The target was the DUF6294 domain-containing protein from Pseudonocardiaceae.

Target sequence: MQVSATAQAVCSGAGSCWFTWGRIKAGDCTMDHAKWTLNRDGSASFEAVITSSDSNDAWLMWVDALDSSRFVLGAIHHNGDPKFVKGTVKNQWHWWFARGSFNADFFDRIDSMRLKSHC

Starting nanobody, numbered sequentially along the chain: QVQLVESGGGLVQAGGSLRLSCAASGRTSGIQLVGWFRQAPGKEREIVGAISIPSGSAYYADSVRGRVTISRDYAQNTVYLQMNSLKPEDTAVYYCAAVEYRETVPISNEDDYKYWGQGTQVTVSS

The predicted pose of the binder on its target:
């Protein structure tokens, strides 16, 4: 099951914007406390707690930064790959920490972030 | 390289509140996650909850959900465990523990926590 949700930016004067989502469920998998942080220099970081009720599952995640008109500015990626992947462990909660990057030229235009995920 | 010291334990009546502190010193800049554990007499040590240091987001074990809050103070390199509505079964030695950055941390598995404090006793009387 694929889930898509958009979070509004909360930004500081120190050149960082944060995006949070409520609990996300896809199939047997749960992701909670999901947060992306984007910095003016084009660096990004992610964290969430994840679990699954079934073995052999993996979270797949794609994230896009959007402007105020909901136009896609660009994807967050890791080594050029926009797909973030993390395996779950049956009936165990794990923190998932990831790092990524994006085109810093659009930082000042970011209004929201769309998270698409599949598990 | 990282030292953790718990404080704030003591005797409290059932229904009361207590705030524990975990002060970190040394090379703390790499710490990603701090967890609170407890061990009651005759029982195995168990997770109470954990907090992400970069974000301040916290996870809570089901047995304490709604009664505890974990927070952090960047300026003091300190993590707090606020416990409310305390019950006699909350009597335990409470430990803080820390993990350096990595992509996945099993929250409740104590073997994944590299640094540990000495513990602070909490006793809840009826």
């Amino acid at each position: 099951m694929q889930v898509s949700a958009t979070a509004q930016a909360v930004c500081s004067g120190a050149g960082s914007c944060w995006f949070t989502w409520g609990r996300i469920k896809a199939g047997d998998c749960t992701m909670d406390h999901a947060k992306w942080t984007l910095n003016r220099d084009g660096s990004a970081s992610f964290e969430a707690v994840i679990t699954s009720s079934d073995s052999n599952d993996a979270w797949l995640m794609w994230v896009d930064a959007l402007d105020s008109s909901r136009f896609v500015l660009g994807a967050i990626h890791h080594n050029g790959d926009p797909k973030f992947v993390k395996g779950t462990v049956k009936n165990q909660w794990h923190w998932w920490f990831a790092r990524g990057s994006f085109n810093a030229d659009f930082f000042d235009r970011i209004d929201s972030m769309r998270l698409k995920s599949h598990c | 390289q990282v030292q953790l010291v718990e404080s704030g334990g003591g005797l409290v009546q059932a229904g009361g509140s207590l705030r524990l502190s975990c002060a970190a010193s040394g090379r703390t800049s790499g710490i990603q996650l701090v967890g609170w554990f407890r061990q009651a007499p005759g029982k195995e040590r168990e997770i109470v909850g954990a907090i992400s240091i970069p974000s301040g987001s916290a996870y809570y074990a089901d047995s304490v959900r709604g009664r505890v809050t974990i927070s952090r103070d960047y300026a003091q390199n300190t993590v707090y465990l606020q416990m409310n509505s305390l019950k006699p079964e909350d009597t335990a030695v409470y430990y803080c523990a820390a993990v350096e950055y990595r992509e996945t941390v099993p929250i409740s598995n104590e073997d994944d926590y590299k640094y540990w404090g000495q513990g602070t006793q909490v006793t809840v009387s009826s």

All structures and outcomes here are a computational model's predictions, not measurements, and real binding may differ.

## Variant 1: position 103

Changing Glu103 to Asp in the binder's CDR3 made it less likely to bind, by the model. Aspartate keeps the negative charge on a shorter side chain. Neither version had a reliable placement on the target, so contacts could not explain the drop. The starting design remained the parent.

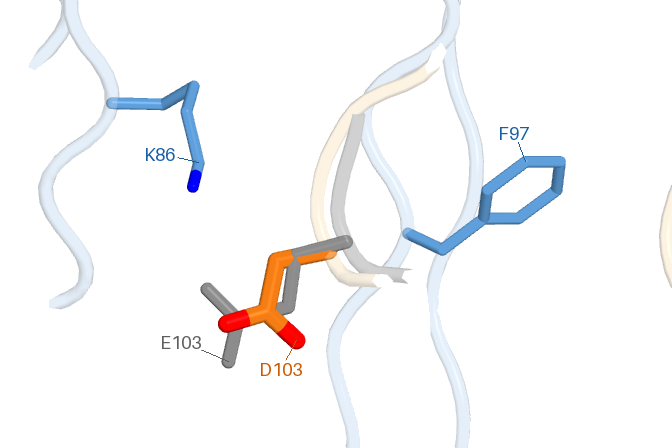
Glu103 to Asp near target Lys86 and Phe97, with the old side chain gray, the new one orange and target residues blue. Throughout, dashed lines are the polar contacts of just the one model drawn; the description keeps to bonds found in a majority of the models.

## Variant 2: positions 52 and 102

With Ser52 to Lys in CDR2 and Arg102 to Leu in CDR3, the model judged binding less likely. One loop gained a positive charge and the other lost one. The pose stayed uncertain, and both changes were dropped without their effects being separated.

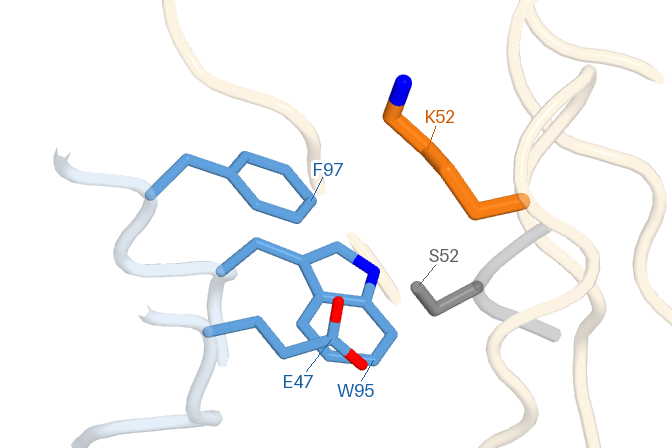
Ser52 to Lys, with target Glu47, Trp95 and Phe97.

## Variant 3: position 55

Ser55 to Arg, in CDR2, lowered the predicted chance of binding. A long, positive side chain replaced a small hydroxyl-bearing one, but with no dependable pose, the loss could not be traced to a contact. The parent kept its serine.

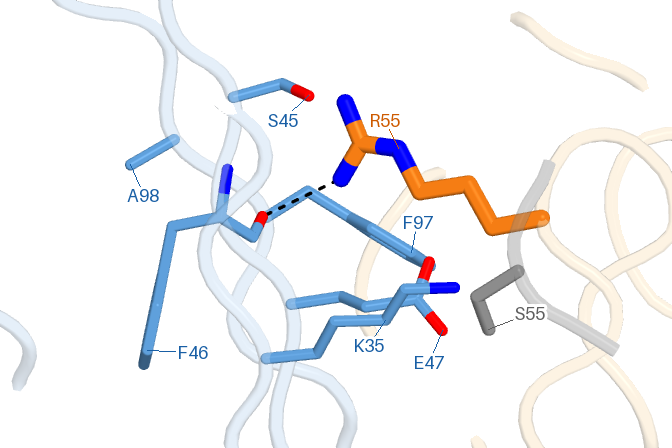
Ser55 to Arg, with target residues including Lys35, Glu47 and Phe97.

## Variant 4: positions 33 and 52

The variant combining Leu33 to Phe in CDR1 with Ser52 to Asn in CDR2 was less likely to bind, according to the model. Both side chains grew, one becoming aromatic and the other staying polar. No trustworthy interface emerged, and neither change was retained.

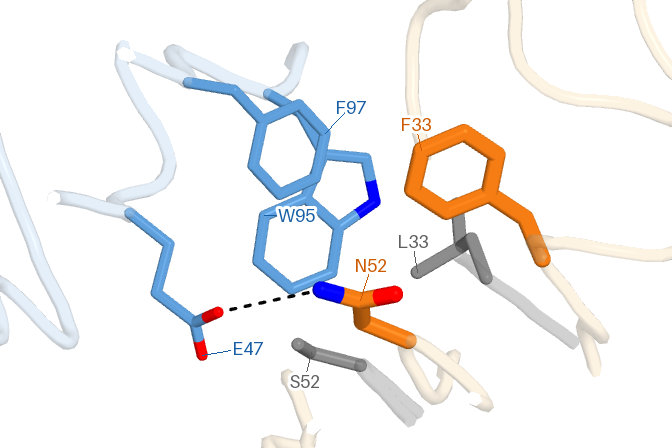
Leu33 to Phe and Ser52 to Asn, with target Glu47, Trp95 and Phe97.

## Variant 5: position 55

Changing Ser55 to Glu left the binder less likely to bind in the prediction. A negative charge at this CDR2 position thus failed to help, as a positive one had. The placement was again too uncertain to show why, and Ser55 stayed.

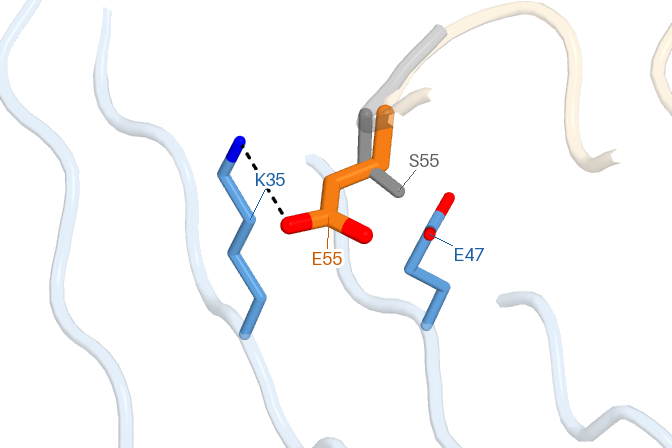
Ser55 to Glu, with target Lys35 and Glu47.

## Variant 6: positions 32 and 104

Gln32 to Glu in CDR1, together with Thr104 to His in CDR3, reduced the modelled likelihood of binding. The pair added a negative charge and a polar ring without settling the binder on the target. Neither could be blamed individually, and both were set aside.

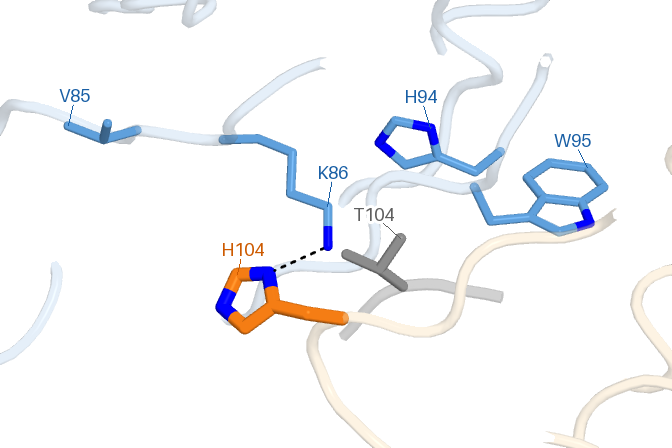
Thr104 to His, with target Val85, Lys86, His94 and Trp95.

## Variant 7: position 103

After Glu103 to Met, the model again found binding less likely. Methionine offered a flexible, nonpolar chain in place of the CDR3 carboxylate. There were no reliable contacts to compare, and the parent was unchanged.

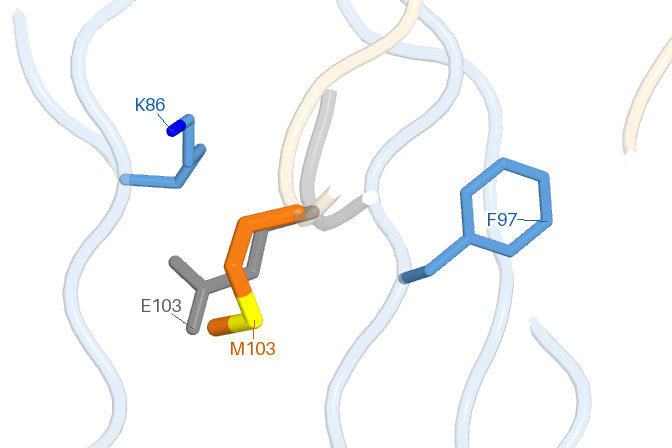
Glu103 to Met, with target Lys86 and Phe97.

## Variant 8: positions 50 and 102

Ala50 to Lys in CDR2 and Arg102 to Gly in CDR3 gave a variant predicted less likely to bind. The first added bulk and charge, while the second removed both and allowed more backbone freedom. The pose remained unresolved, leaving the cause open, and the pair was discarded.

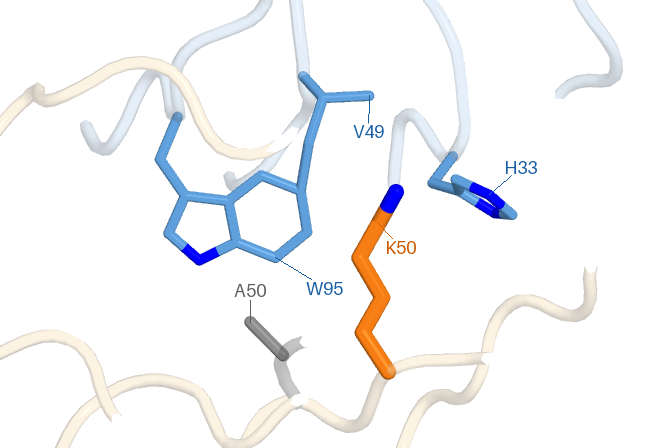
Ala50 to Lys, with target His33, Val49 and Trp95.

## Variant 9: position 104

Changing Thr104 to Ile in CDR3 made the binder far more likely to bind, by the model. Where the parent had no settled pose, this variant did, with Ile104 resting against target Ile50, Lys86, His94 and Trp96.

Isoleucine keeps threonine's branching near the backbone, which suits an extended strand, but trades the hydroxyl for more hydrocarbon. That probably fitted a patch made of rings, an aliphatic side chain and the nonpolar stem of a lysine. This variant became the parent.

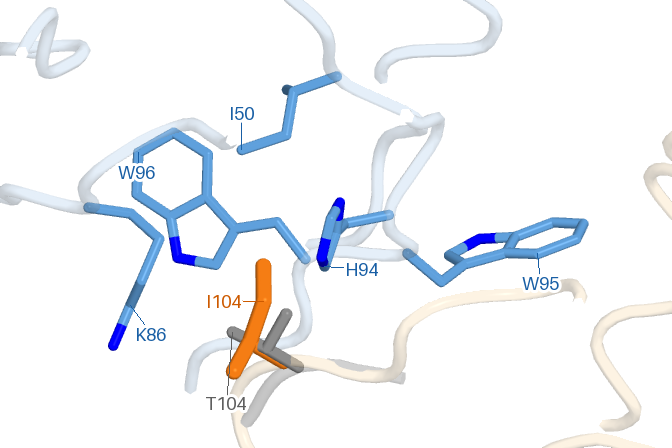
Thr104 to Ile, with target Ile50, Lys86, His94, Trp95 and Trp96.

## Variant 10: positions 33 and 51

With Leu33 to Pro in CDR1 and Ile51 to Asp in CDR2, predicted binding became far less likely. In the parent, Leu33 lay against target Trp95 and Ile51 only grazed it; the variant had no reliable pose. Proline may have distorted CDR1, or aspartate may have put a charge where the fold needed a hydrophobic residue. Both changes were rejected.

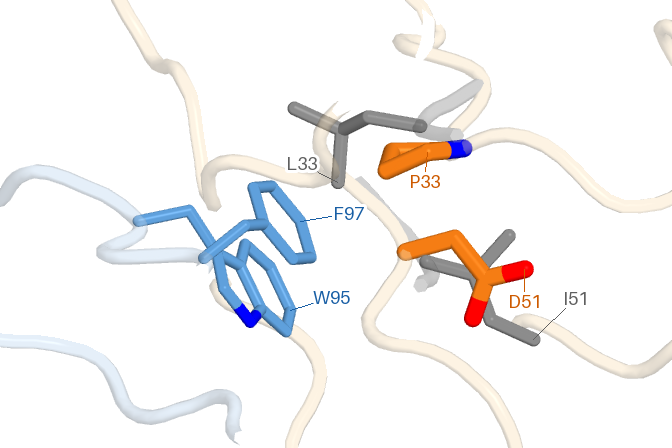
Leu33 to Pro and Ile51 to Asp, laid onto the parent's pose, with target Trp95 and Phe97.

## Variant 11: positions 101 and 106

Two CDR3 changes, Tyr101 to Phe and Pro106 to Tyr, left the variant much less likely to bind in the model's estimate. The parent's Tyr101 hydrogen-bonded to the backbone of target Phe97 and leaned on Phe97 and Arg99, while Pro106 touched target His94. The variant lost the defined pose altogether. The missing hydroxyl at 101, the large ring at 106 or both could have been responsible. Neither change was kept.

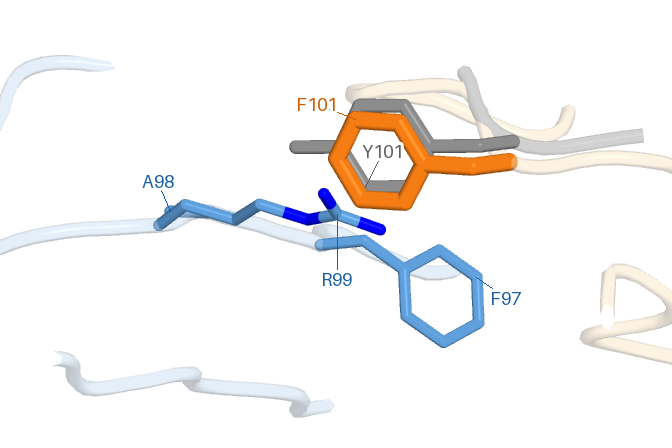
Tyr101 to Phe, with target Phe97, Ala98 and Arg99.

## Variant 12: positions 34 and 110

Val34 to Thr in CDR1 and Glu110 to Pro in CDR3 together raised the predicted chance of binding. Neither position touched the target consistently before or after, but binder Ile107 gained packing against target Val49. The benefit was presumably indirect, perhaps through a shift or stiffening of the loops, and could not be assigned to either change alone. Both passed into the new parent.

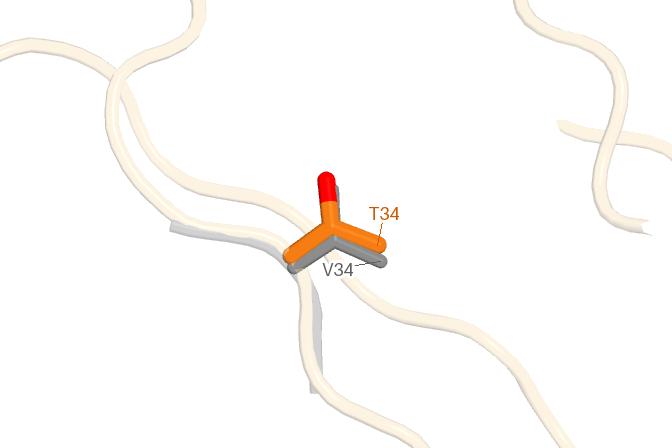
Val34 to Thr, with no target residue near enough to be drawn.

## Variant 13: position 33

Leu33 to Ile, in CDR1, made binding far less likely by the model's reckoning. Like leucine, isoleucine packed against target Trp95. It also reached target Phe97, as did binder Val105. These added contacts did not explain the decline, though branching closer to the backbone may have strained the local fit. Leucine was retained.

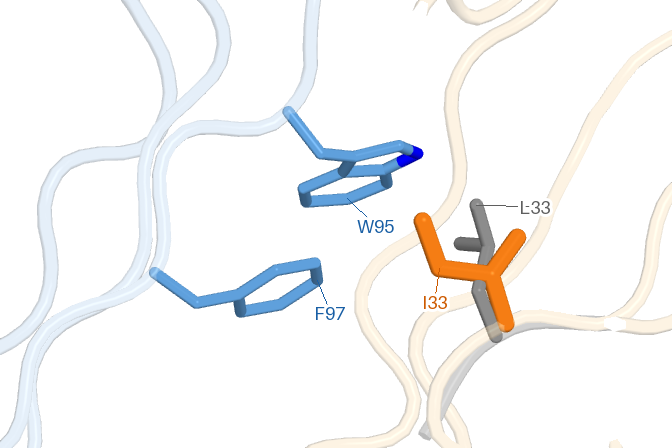
Leu33 to Ile, with target Trp95 and Phe97.

## Variant 14: position 55

When Ser55 was changed to Val, the predicted likelihood of binding fell sharply. This CDR2 serine had hydrogen-bonded to target Glu47, whereas valine merely lay against Glu47 and Lys35. Binder Ser52 also lost its packing on target Trp95, while binder Val105 picked up target Phe97.

A nonpolar group beside charged residues was probably a poor exchange for the hydrogen bond. Arginine and glutamate had also fared worse here, albeit without a reliable pose, consistent with a preference for a small hydroxyl. The parent stayed as it was.

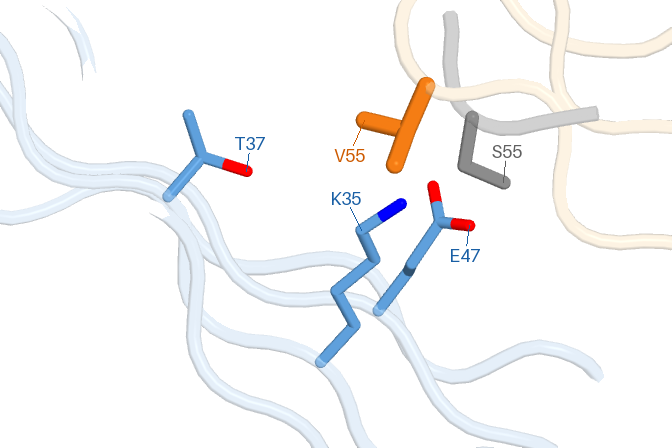
Ser55 to Val, with target Lys35, Thr37 and Glu47.

## Variant 15: position 101

Changing Tyr101 to Thr in CDR3 produced a variant far less likely to bind, by the model. Tyrosine's hydrogen bond to the target Phe97 backbone and its packing on Phe97 and Arg99 disappeared, with no steady threonine contact replacing them.

The pose shifted. Binder Gln32 left target Phe97, binder Ser52 lost its hydrogen bond to target Glu47, and binder Glu103 lost its salt bridge to target Lys86. Instead, binder Ser57 met target Glu47 and Trp95, and binder Tyr59 met target Val49. A hydroxyl without the ring's reach and surface seemed unable to hold the earlier arrangement, and Tyr101 was kept.

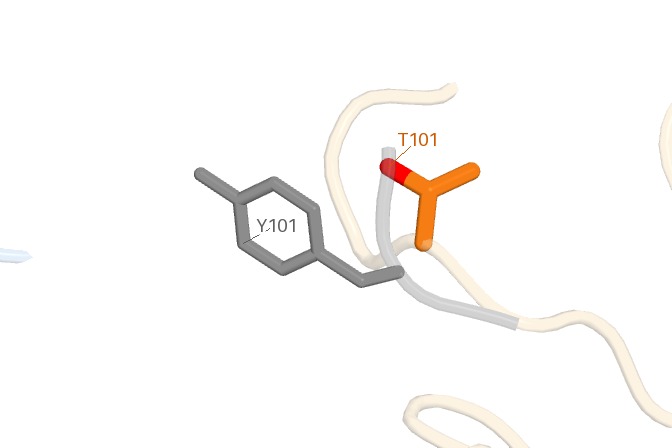
Tyr101 to Thr, with the old binder laid onto the new pose and no target residue near enough to be drawn.

## Variant 16: position 106

With Pro106 to Asn in CDR3, the model rated binding much more likely. Proline had only packed against target His94. Asparagine preserved that contact and added a hydrogen bond to Gln92, in a target loop. Its compact amide apparently suited this polar spot, and removing proline's ring may also have eased the backbone between Val105 and Ile107, both paired with the target's main chain. This variant became the parent.

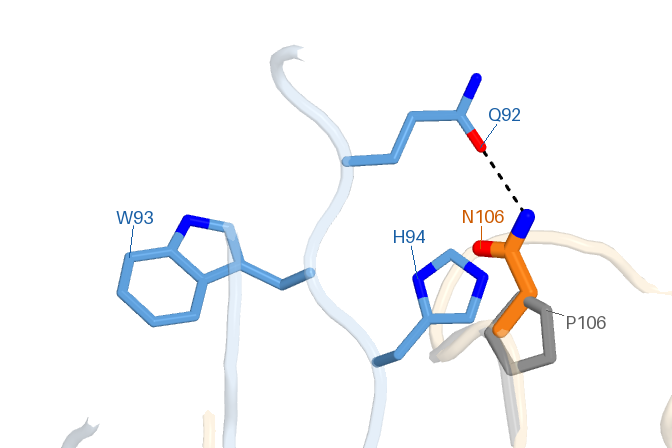
Pro106 to Asn, with target Gln92, Trp93 and His94.

## Variant 17: position 105

Val105 to Leu, in CDR3, was predicted less likely to bind. Both residues formed a main-chain hydrogen bond with target Trp95, and leucine additionally touched target Phe97. The contacts alone did not account for the loss, although valine's stronger preference for strand conformations may have mattered. The change was not kept.

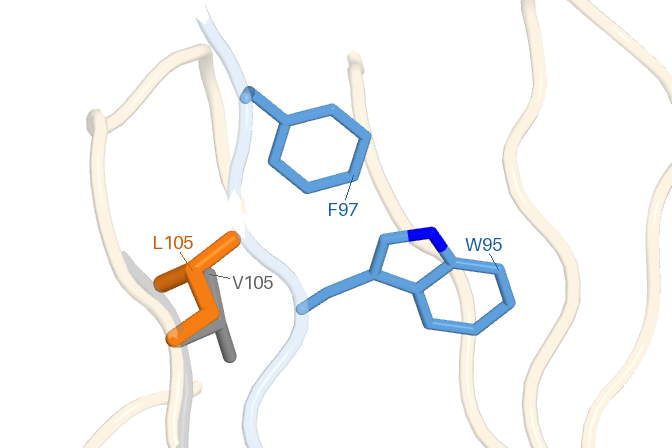
Val105 to Leu, with target Trp95 and Phe97.

## The resulting design

Variant 16 was the best overall, carrying Val34 to Thr, Thr104 to Ile, Pro106 to Asn and Glu110 to Pro. By the model, it was far more likely to bind than the starting nanobody, and its interface was confidently predicted.

Final sequence: QVQLVESGGGLVQAGGSLRLSCAASGRTSGIQLTGWFRQAPGKEREIVGAISIPSGSAYYADSVRGRVTISRDYAQNTVYLQMNSLKPEDTAVYYCAAVEYREIVNISNPDDYKYWGQGTQVTVSS

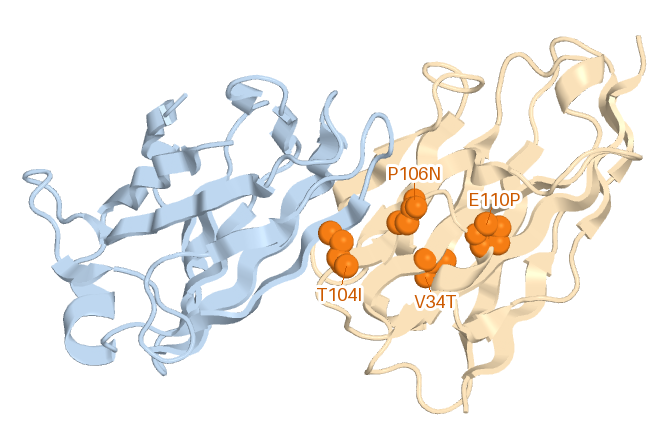
The final complex, with the target pale blue, the binder pale orange and side chains that differ from the start as orange spheres.

## What the predictions favored

The predictions favored an extended CDR3 running along target Trp93 to Phe97, with binder Glu103, Val105 and Ile107 hydrogen-bonding backbone to backbone with target Phe97, Trp95 and Trp93, respectively. On the binder, they favored a branched hydrophobic residue at 104 against target Lys86, His94 and Trp96, and a small amide at 106 for target Gln92. The best design also had glutamate at 103 for target Lys86, isoleucine at 107 against target Val49 and Trp93 to Trp95, and tyrosine at 101 for target Phe97 and Arg99.

From the other loops, binder Leu33 and Tyr59 covered target Trp95, binder Gln32 met target Phe97, and the small hydroxyls of binder Ser52 and Ser55 served target Glu47. Binder Thr34 and Pro110 were favored as a pair, without direct contact.

The predictions argued against removing the ring at binder position 101, placing charged or nonpolar residues at 55, and assuming leucine could be swapped with its branched relatives at 33 or 105. Extra packing was no guarantee of improvement: every variant that brought binder position 105 against target Phe97 was predicted less likely to bind.